The starting design was a 64-residue minibinder of two helices, modelled against a putative tRNA (cytidine(34)-2'-O)-methyltransferase from the PVC group of bacteria. Structures and binding outcomes alike are computed here, with no experimental support.

Target sequence: MNVSLVLVHPEIPHNTGAIGRVCVALDMRLHLIQPLGFNLRDRHLRRAGLDYWEHLDLTLHRSWEQFLETEQPSALCMVSSKGTRSCYDYHFKPGTHIVLGSESGGFPEPLYTTYAGQLVNIPMPGPHARCLNLATAAAIVAYEAFRQLARPNNLEESTA

Starting binder: NDKREFDRRYNKTLRKMLYLLDLLEELEDFFEKKGDKEGAKIVRKIVEELDKAMEKFEELFLRQ

Backbone model:
């Protein structure tokens, strides 16, 4: 389905590992934008999914600018609680890159400004809602993209 | 476009090295579960040497 996940400055190896498993499950590429809060050699990262590393298409980038230059994404879905558009209303296309920020701070400020029109939230109607875990957020949006692209709305028949 | 080509080659190699670490750690666990302490110790030394080599490999990425 040609959808990718991008983590900007991820900090917690367990979350990145869990997202890697989601990427393998959905056949999505994973991009990591430095700096990382951990080493890729960290055993805890690899231990999160012992059987998926063989199949994970992981790419490390020095910066957001280098990522854009190299990958030339056709669409960016910037996942943020600051977005007013629900991920359930976003129209995913082949070539879409789903972008998530760091666990502690979200995106660097310039990205909020530059991509204001591409911010997408995950609805959290609970009265005590707080930030979702990064891997949880990534999975929700990645699977909504899968729901749309694997089962186009103009074909009501869903499986076969 | 030597930078894009280097990055492509670097990332391809990095993925293979990370997978190799994972396989070696599985092999270490295999020996540990069998109670084969000598086998586990040999594998652990191999993991340590690979980790050092990967640190050196990272220097290539940092030079860019």

The binder's first helix lay along the target strand D57 to H61 and continued past target L40, W53 and L50, where its acidic end met target R43, R46 and R47. The second helix surrounded target R41 and finished near target Q34 and R62. Each variant was compared with the reference, the best design up to that point. All substitutions are in the binder.

## Variant 1: Y19->L + D29->Q

In the first helix, Y19 rested against target W53 and E54 and hydrogen-bonded to E54, while D29 formed a salt bridge with target R47. When introduced together, Y19->L + D29->Q had no appreciable effect on predicted binding. Leucine kept only the packing on E54, and glutamine found no lasting partner, suggesting that the lost interactions contributed little.

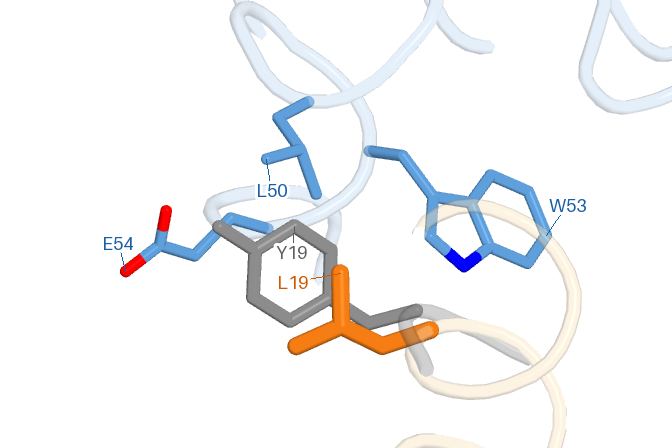
Y19->L beside target L50, W53 and E54, with the old side chain in gray, the new one in orange and target residues in blue. Dashes in these pictures mark polar contacts in a single prediction; the text follows the consensus of the predictions, so the two can differ.

## Variant 2: E25->D + D51->E

Binder E25 leaned on target R43 and formed salt bridges with R43 and R46. Binder D51, in the second helix, paired with target R41. Honestly, the double mutant looked like a wash in the prediction. The shorter D25 retained only the R46 bridge, while the longer E51 lay against R41 and also paired with R46. Both positions stayed acidic beside arginines, which may explain the tolerance.

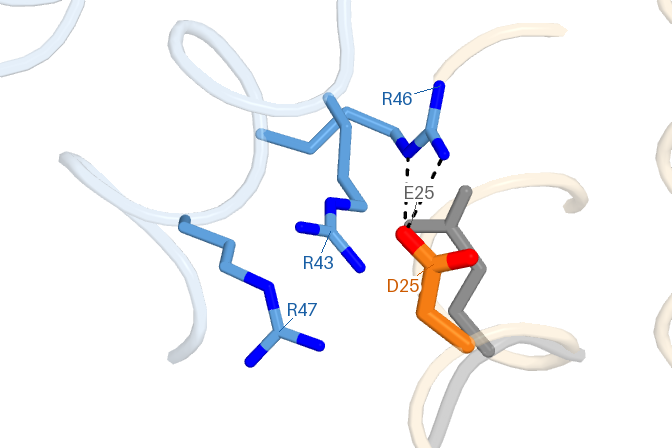
E25->D near target R43, R46 and R47.

## Variant 3: Y19->L

This time the tyrosine contacting target W53 and E54 was the only residue replaced. Taken alone, Y19->L was expected to bind about as tightly as the reference. Leucine again touched only E54, so the aromatic ring and its hydroxyl appeared dispensable.

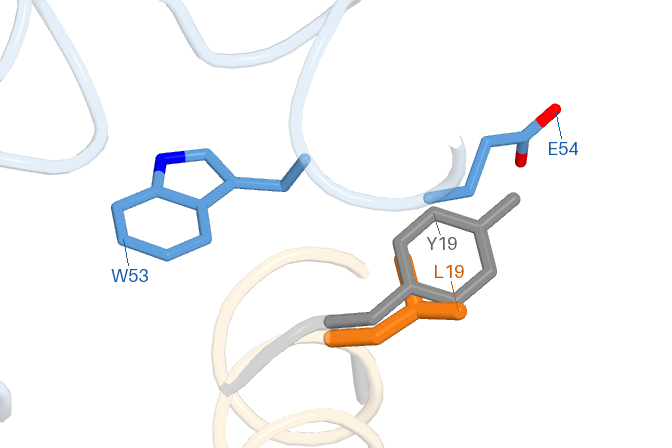
Y19->L next to target W53 and E54.

## Variant 4: D29->Y

D29, late in the first helix, paired with target R47. D29->Y had a neutral influence on modelled binding. The tyrosine made no persistent contact, and binder N11 stopped packing on target L60. As with glutamine, giving up the R47 bridge cost little, probably because it lay at the edge of the interface.

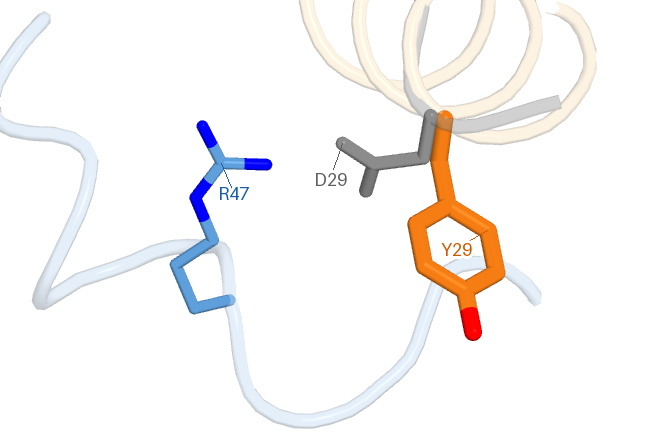
D29->Y and target R47.

## Variant 5: R15->W

Binder R15 lay over target D57 and L58, forming a salt bridge with D57 and a hydrogen bond to the L58 backbone. When introduced into this binder, R15->W impaired predicted binding. The complex could not be modelled reliably, so the new contacts were unknown. Tryptophan lacks arginine's charge and flexibility, and presumably could not reproduce its hold on the strand.

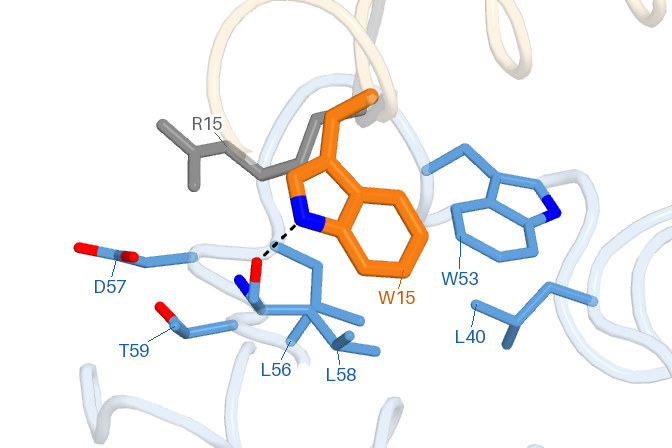
R15->W among target L40, W53 and L56 to T59.

## Variant 6: N11->W + D22->Q

Binder N11 touched target T59 and L60 and hydrogen-bonded to the L60 backbone. Farther along the helix, D22 sat against target L50. This mutant looked like a computed step backward, and its placement on the target was uncertain. Replacing a small backbone-binding amide with a bulky ring is a plausible cause, but neither substitution was tested alone.

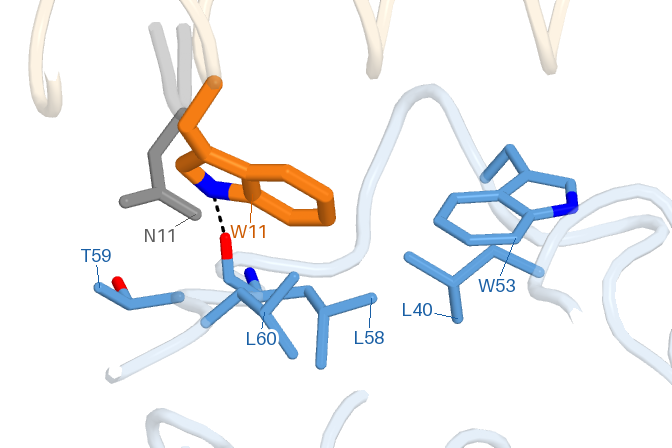
N11->W near target L40, W53 and L58 to L60.

## Variant 7: Y19->H + E25->D

Y19 contacted target W53 and E54, and E25 bridged to target R43 and R46. The variant was predicted to bind about as well as the reference, which therefore remained the starting design. Histidine lay against E54, aspartate kept both salt bridges, and binder F61 picked up target H61. Both positions again seemed to accept modest changes.

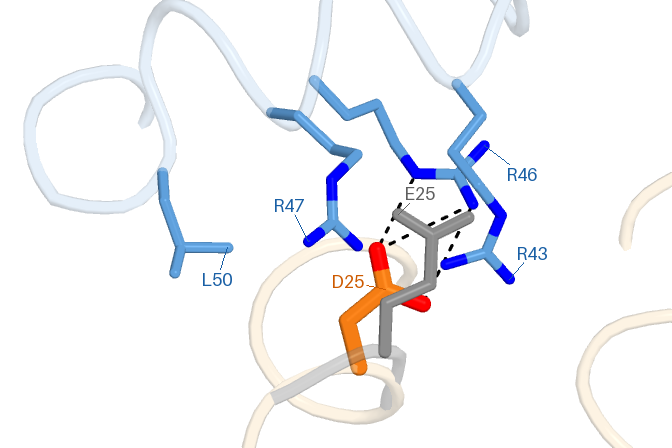
E25->D with target R43, R46, R47 and L50.

## Variant 8: L14->Y + E25->D + L62->N

Binder L14 packed against target L40, E25 paired with target R43 and R46, and L62, at the end of the second helix, had no regular partner. Together these substitutions favored predicted binding, and all three entered the new reference.

Y14 stayed on L40, D25 kept the R46 bridge, and N62 gained a hydrogen bond to target Q34. Elsewhere, binder N11, R15 and F61 lost packing on target L60, D57 and Q34, respectively, and binder K3 approached the like-charged target R62. Since E25->D had appeared in two neutral variants, the larger ring or the new hydrogen bond was the likelier source of the gain, though neither was isolated.

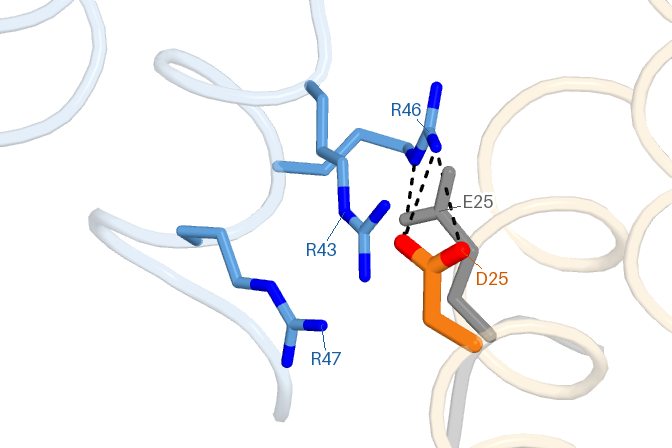
E25->D facing target R43, R46 and R47.

## Variant 9: Y14->D + Q64->M

Y14 covered target L40, and the binder's terminal Q64 rested on target R62. When introduced together, Y14->D + Q64->M weakened modelled binding. Both new side chains only grazed those partners, although binder K3 and L18 gained packing on target R62 and R41, respectively. A short, charged aspartate is a poor match for leucine and may account for the loss, but methionine could share the responsibility.

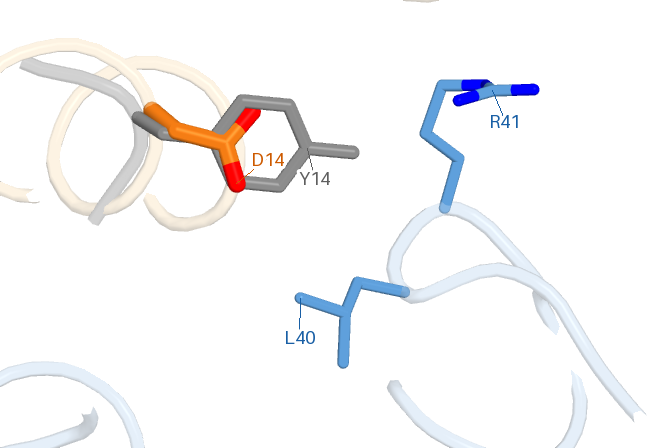
Y14->D beside target L40 and R41.

## Variant 10: K3->I + L21->I + M54->R

Binder K3 sat close to target R62, L21 lay against target R41 and R46, and M54 met R41 from the second helix. This mutant looked like a large step backward in the prediction, with no dependable binding arrangement. Arginine at binder position 54 may have repelled target R41, and the beta-branched isoleucine at 21 may have fitted poorly. Their separate effects remained unknown.

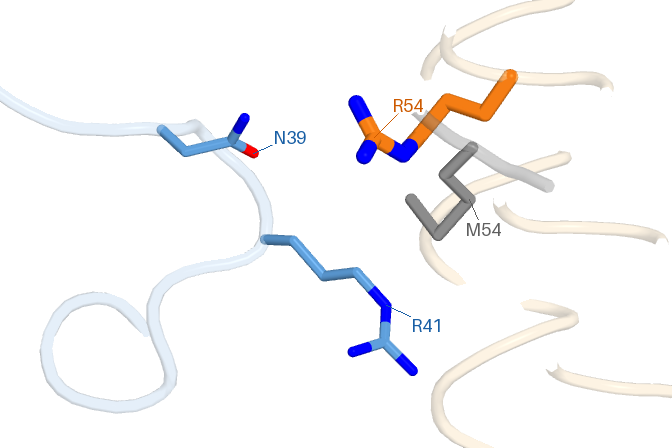
M54->R near target N39 and R41.

## Variant 11: R4->H + R15->Y + F61->K

In the reference, R4 hydrogen-bonded to the backbone of target E69, and R15 held target D57 and L58. Binder F61 lay across target L60, H61 and R62, with a backbone hydrogen bond to R62. The variant was expected to bind far less tightly, and no trustworthy complex emerged. Losing R15 had already proved costly, and lysine beside target R62 could have added repulsion, but no single substitution could be blamed.

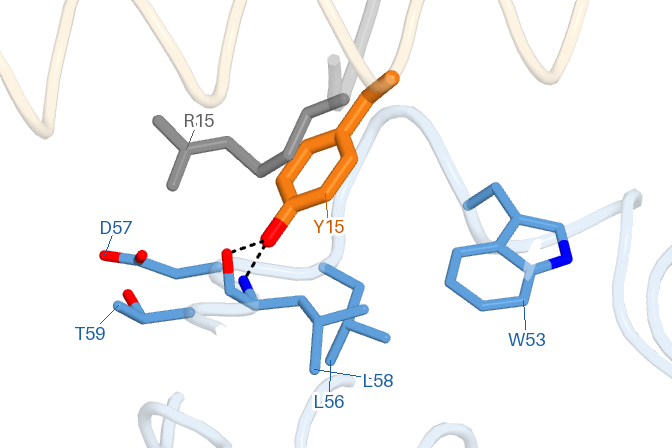
R15->Y with target W53 and L56 to T59.

## Variant 12: R15->E

Here only the arginine bound to target D57 and the L58 backbone was changed. R15->E strongly disfavored predicted binding. Glutamate placed a negative charge beside D57 and lost the backbone hydrogen bond, and a new bridge from binder D22 to target R46 did not compensate. All three replacements of R15 removed its positive charge and hydrogen-bonding guanidinium group, the likely common problem.

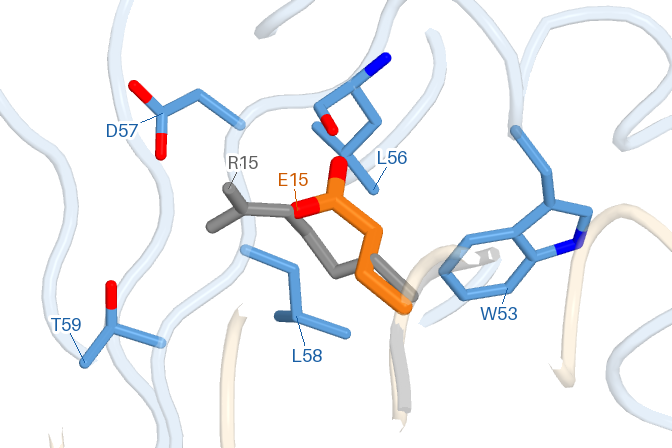
R15->E opposite target D57, with W53, L56, L58 and T59 nearby.

## Variant 13: D22->M

D22, midway along the first helix, now touched target L50 and W53. When introduced into this binder, D22->M improved predicted binding and became part of the reference. Methionine reached target R46 and G49 as well as L50 and W53, while binder L18 gained packing and E55 a salt bridge with target R41. A flexible, nonpolar chain probably suited this hydrophobic patch better than a carboxylate, which is costly to strip of water.

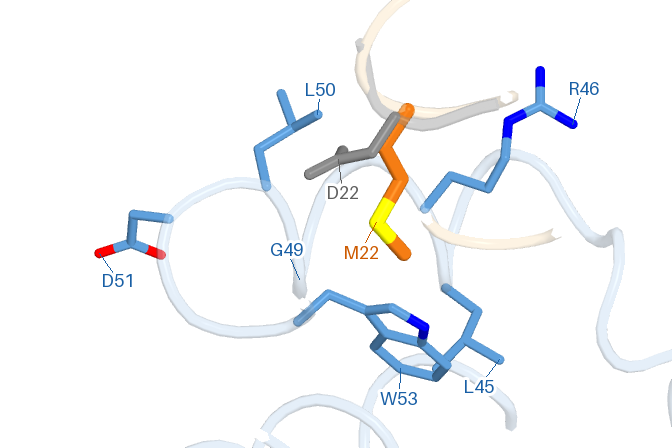
D22->M among target R46, G49, L50 and W53.

## Variant 14: R4->I + Y10->W

Near the start of the first helix, R4 by now only brushed target E69, and Y10 had no consistent contact. The double mutant looked like an improvement in the model, and both substitutions were carried forward. Isoleucine settled against target T70 and tryptophan against target L60. Two underused positions thus gained nonpolar packing, a plausible explanation even though the credit could not be divided.

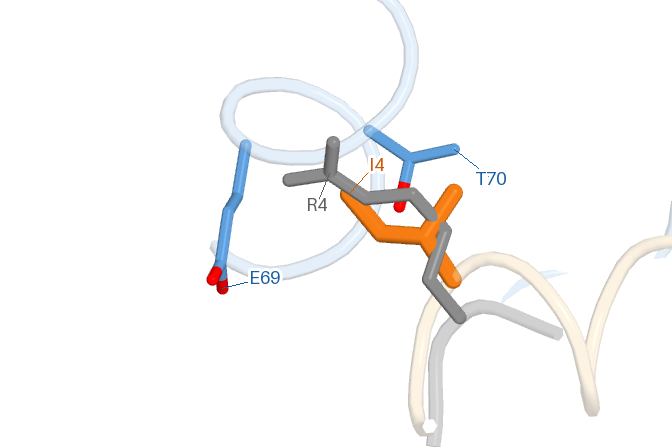
R4->I next to target E69 and T70.

## Variant 15: Y19->E + F61->N

Y19 still contacted target W53 and E54, and binder F61 spanned target L60, H61 and R62. The variant was predicted to bind much less tightly than the reference. E19 pressed against the like-charged E54, while N61 touched and hydrogen-bonded to R62 but left L60 and H61. Binder I4 and R15 also lost packing on target T70 and D57, and the bond from binder N62 to target Q34 disappeared. Because leucine and histidine had been tolerated at 19, the new negative charge or the missing phenyl ring at 61 seemed likelier causes than the loss of tyrosine.

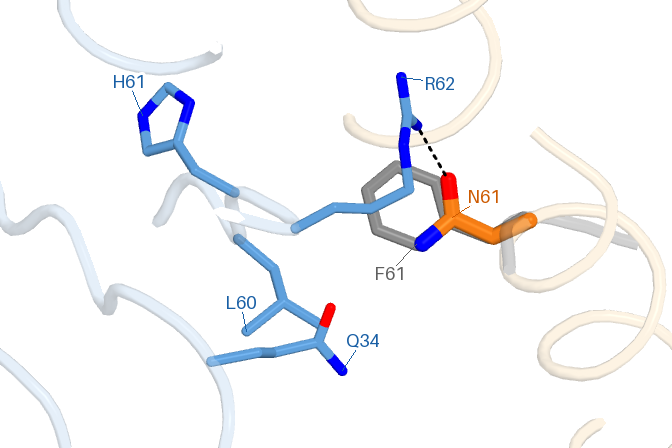
F61->N near target Q34, L60, H61 and R62.

## Variant 16: E55->Q

E55, in the second helix, lay against target R41. E55->Q had a neutral influence on computed binding and was not kept. Glutamine preserved the packing, and binder E26 gained a contact with target L50. The charge at 55 may have been redundant, with binder D51 and E58 also beside R41.

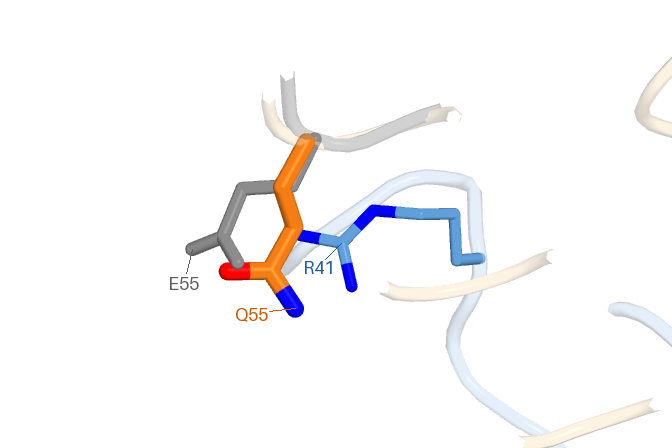
E55->Q against target R41.

## What the target wants from a binder

The best design was variant 14, carrying R4->I + Y10->W + L14->Y + D22->M + E25->D + L62->N. Its interface was modelled with confidence, and its predicted binding was far better than that of the starting design.

Final binder: NDKIEFDRRWNKTYRKMLYLLMLLDELEDFFEKKGDKEGAKIVRKIVEELDKAMEKFEELFNRQ

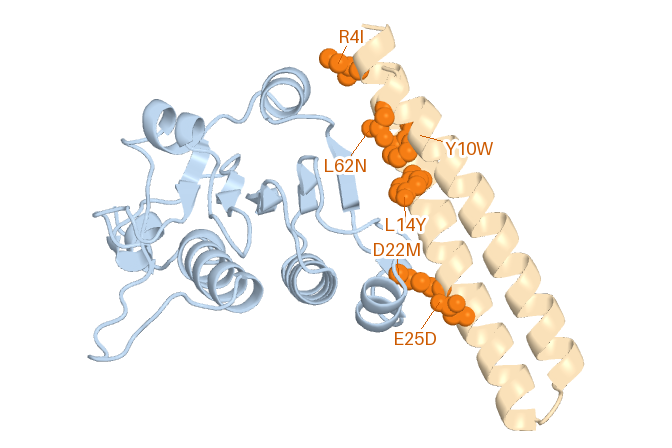
The whole final complex, with the target in pale blue, the binder in pale orange and side chains that differ from the start as orange spheres.

The clearest single-substitution lessons were that the predictions favored arginine at binder position 15, against target D57 and the L58 backbone, and methionine at 22, against target L50 and W53. On evidence from combined substitutions, they also favored a small amide at 11 for the target L60 backbone, large rings at 10 and 61 near L60 and at 14 over target L40, isoleucine at 4 against target T70, and asparagine at 62 beside target Q34.

Around target R41 and R46, the best model kept nonpolar side chains at binder positions 18, 21 and 54 and acids at 25, 51 and 58. Positions 19, 29 and 55 accepted uncharged replacements. The predictions argued against replacing R15, above all with an acid facing target D57. More tentatively, they disfavored bulk at 11, small polar residues at 14 or 61, an acid facing target E54, and added positive charge beside target R41 or R62.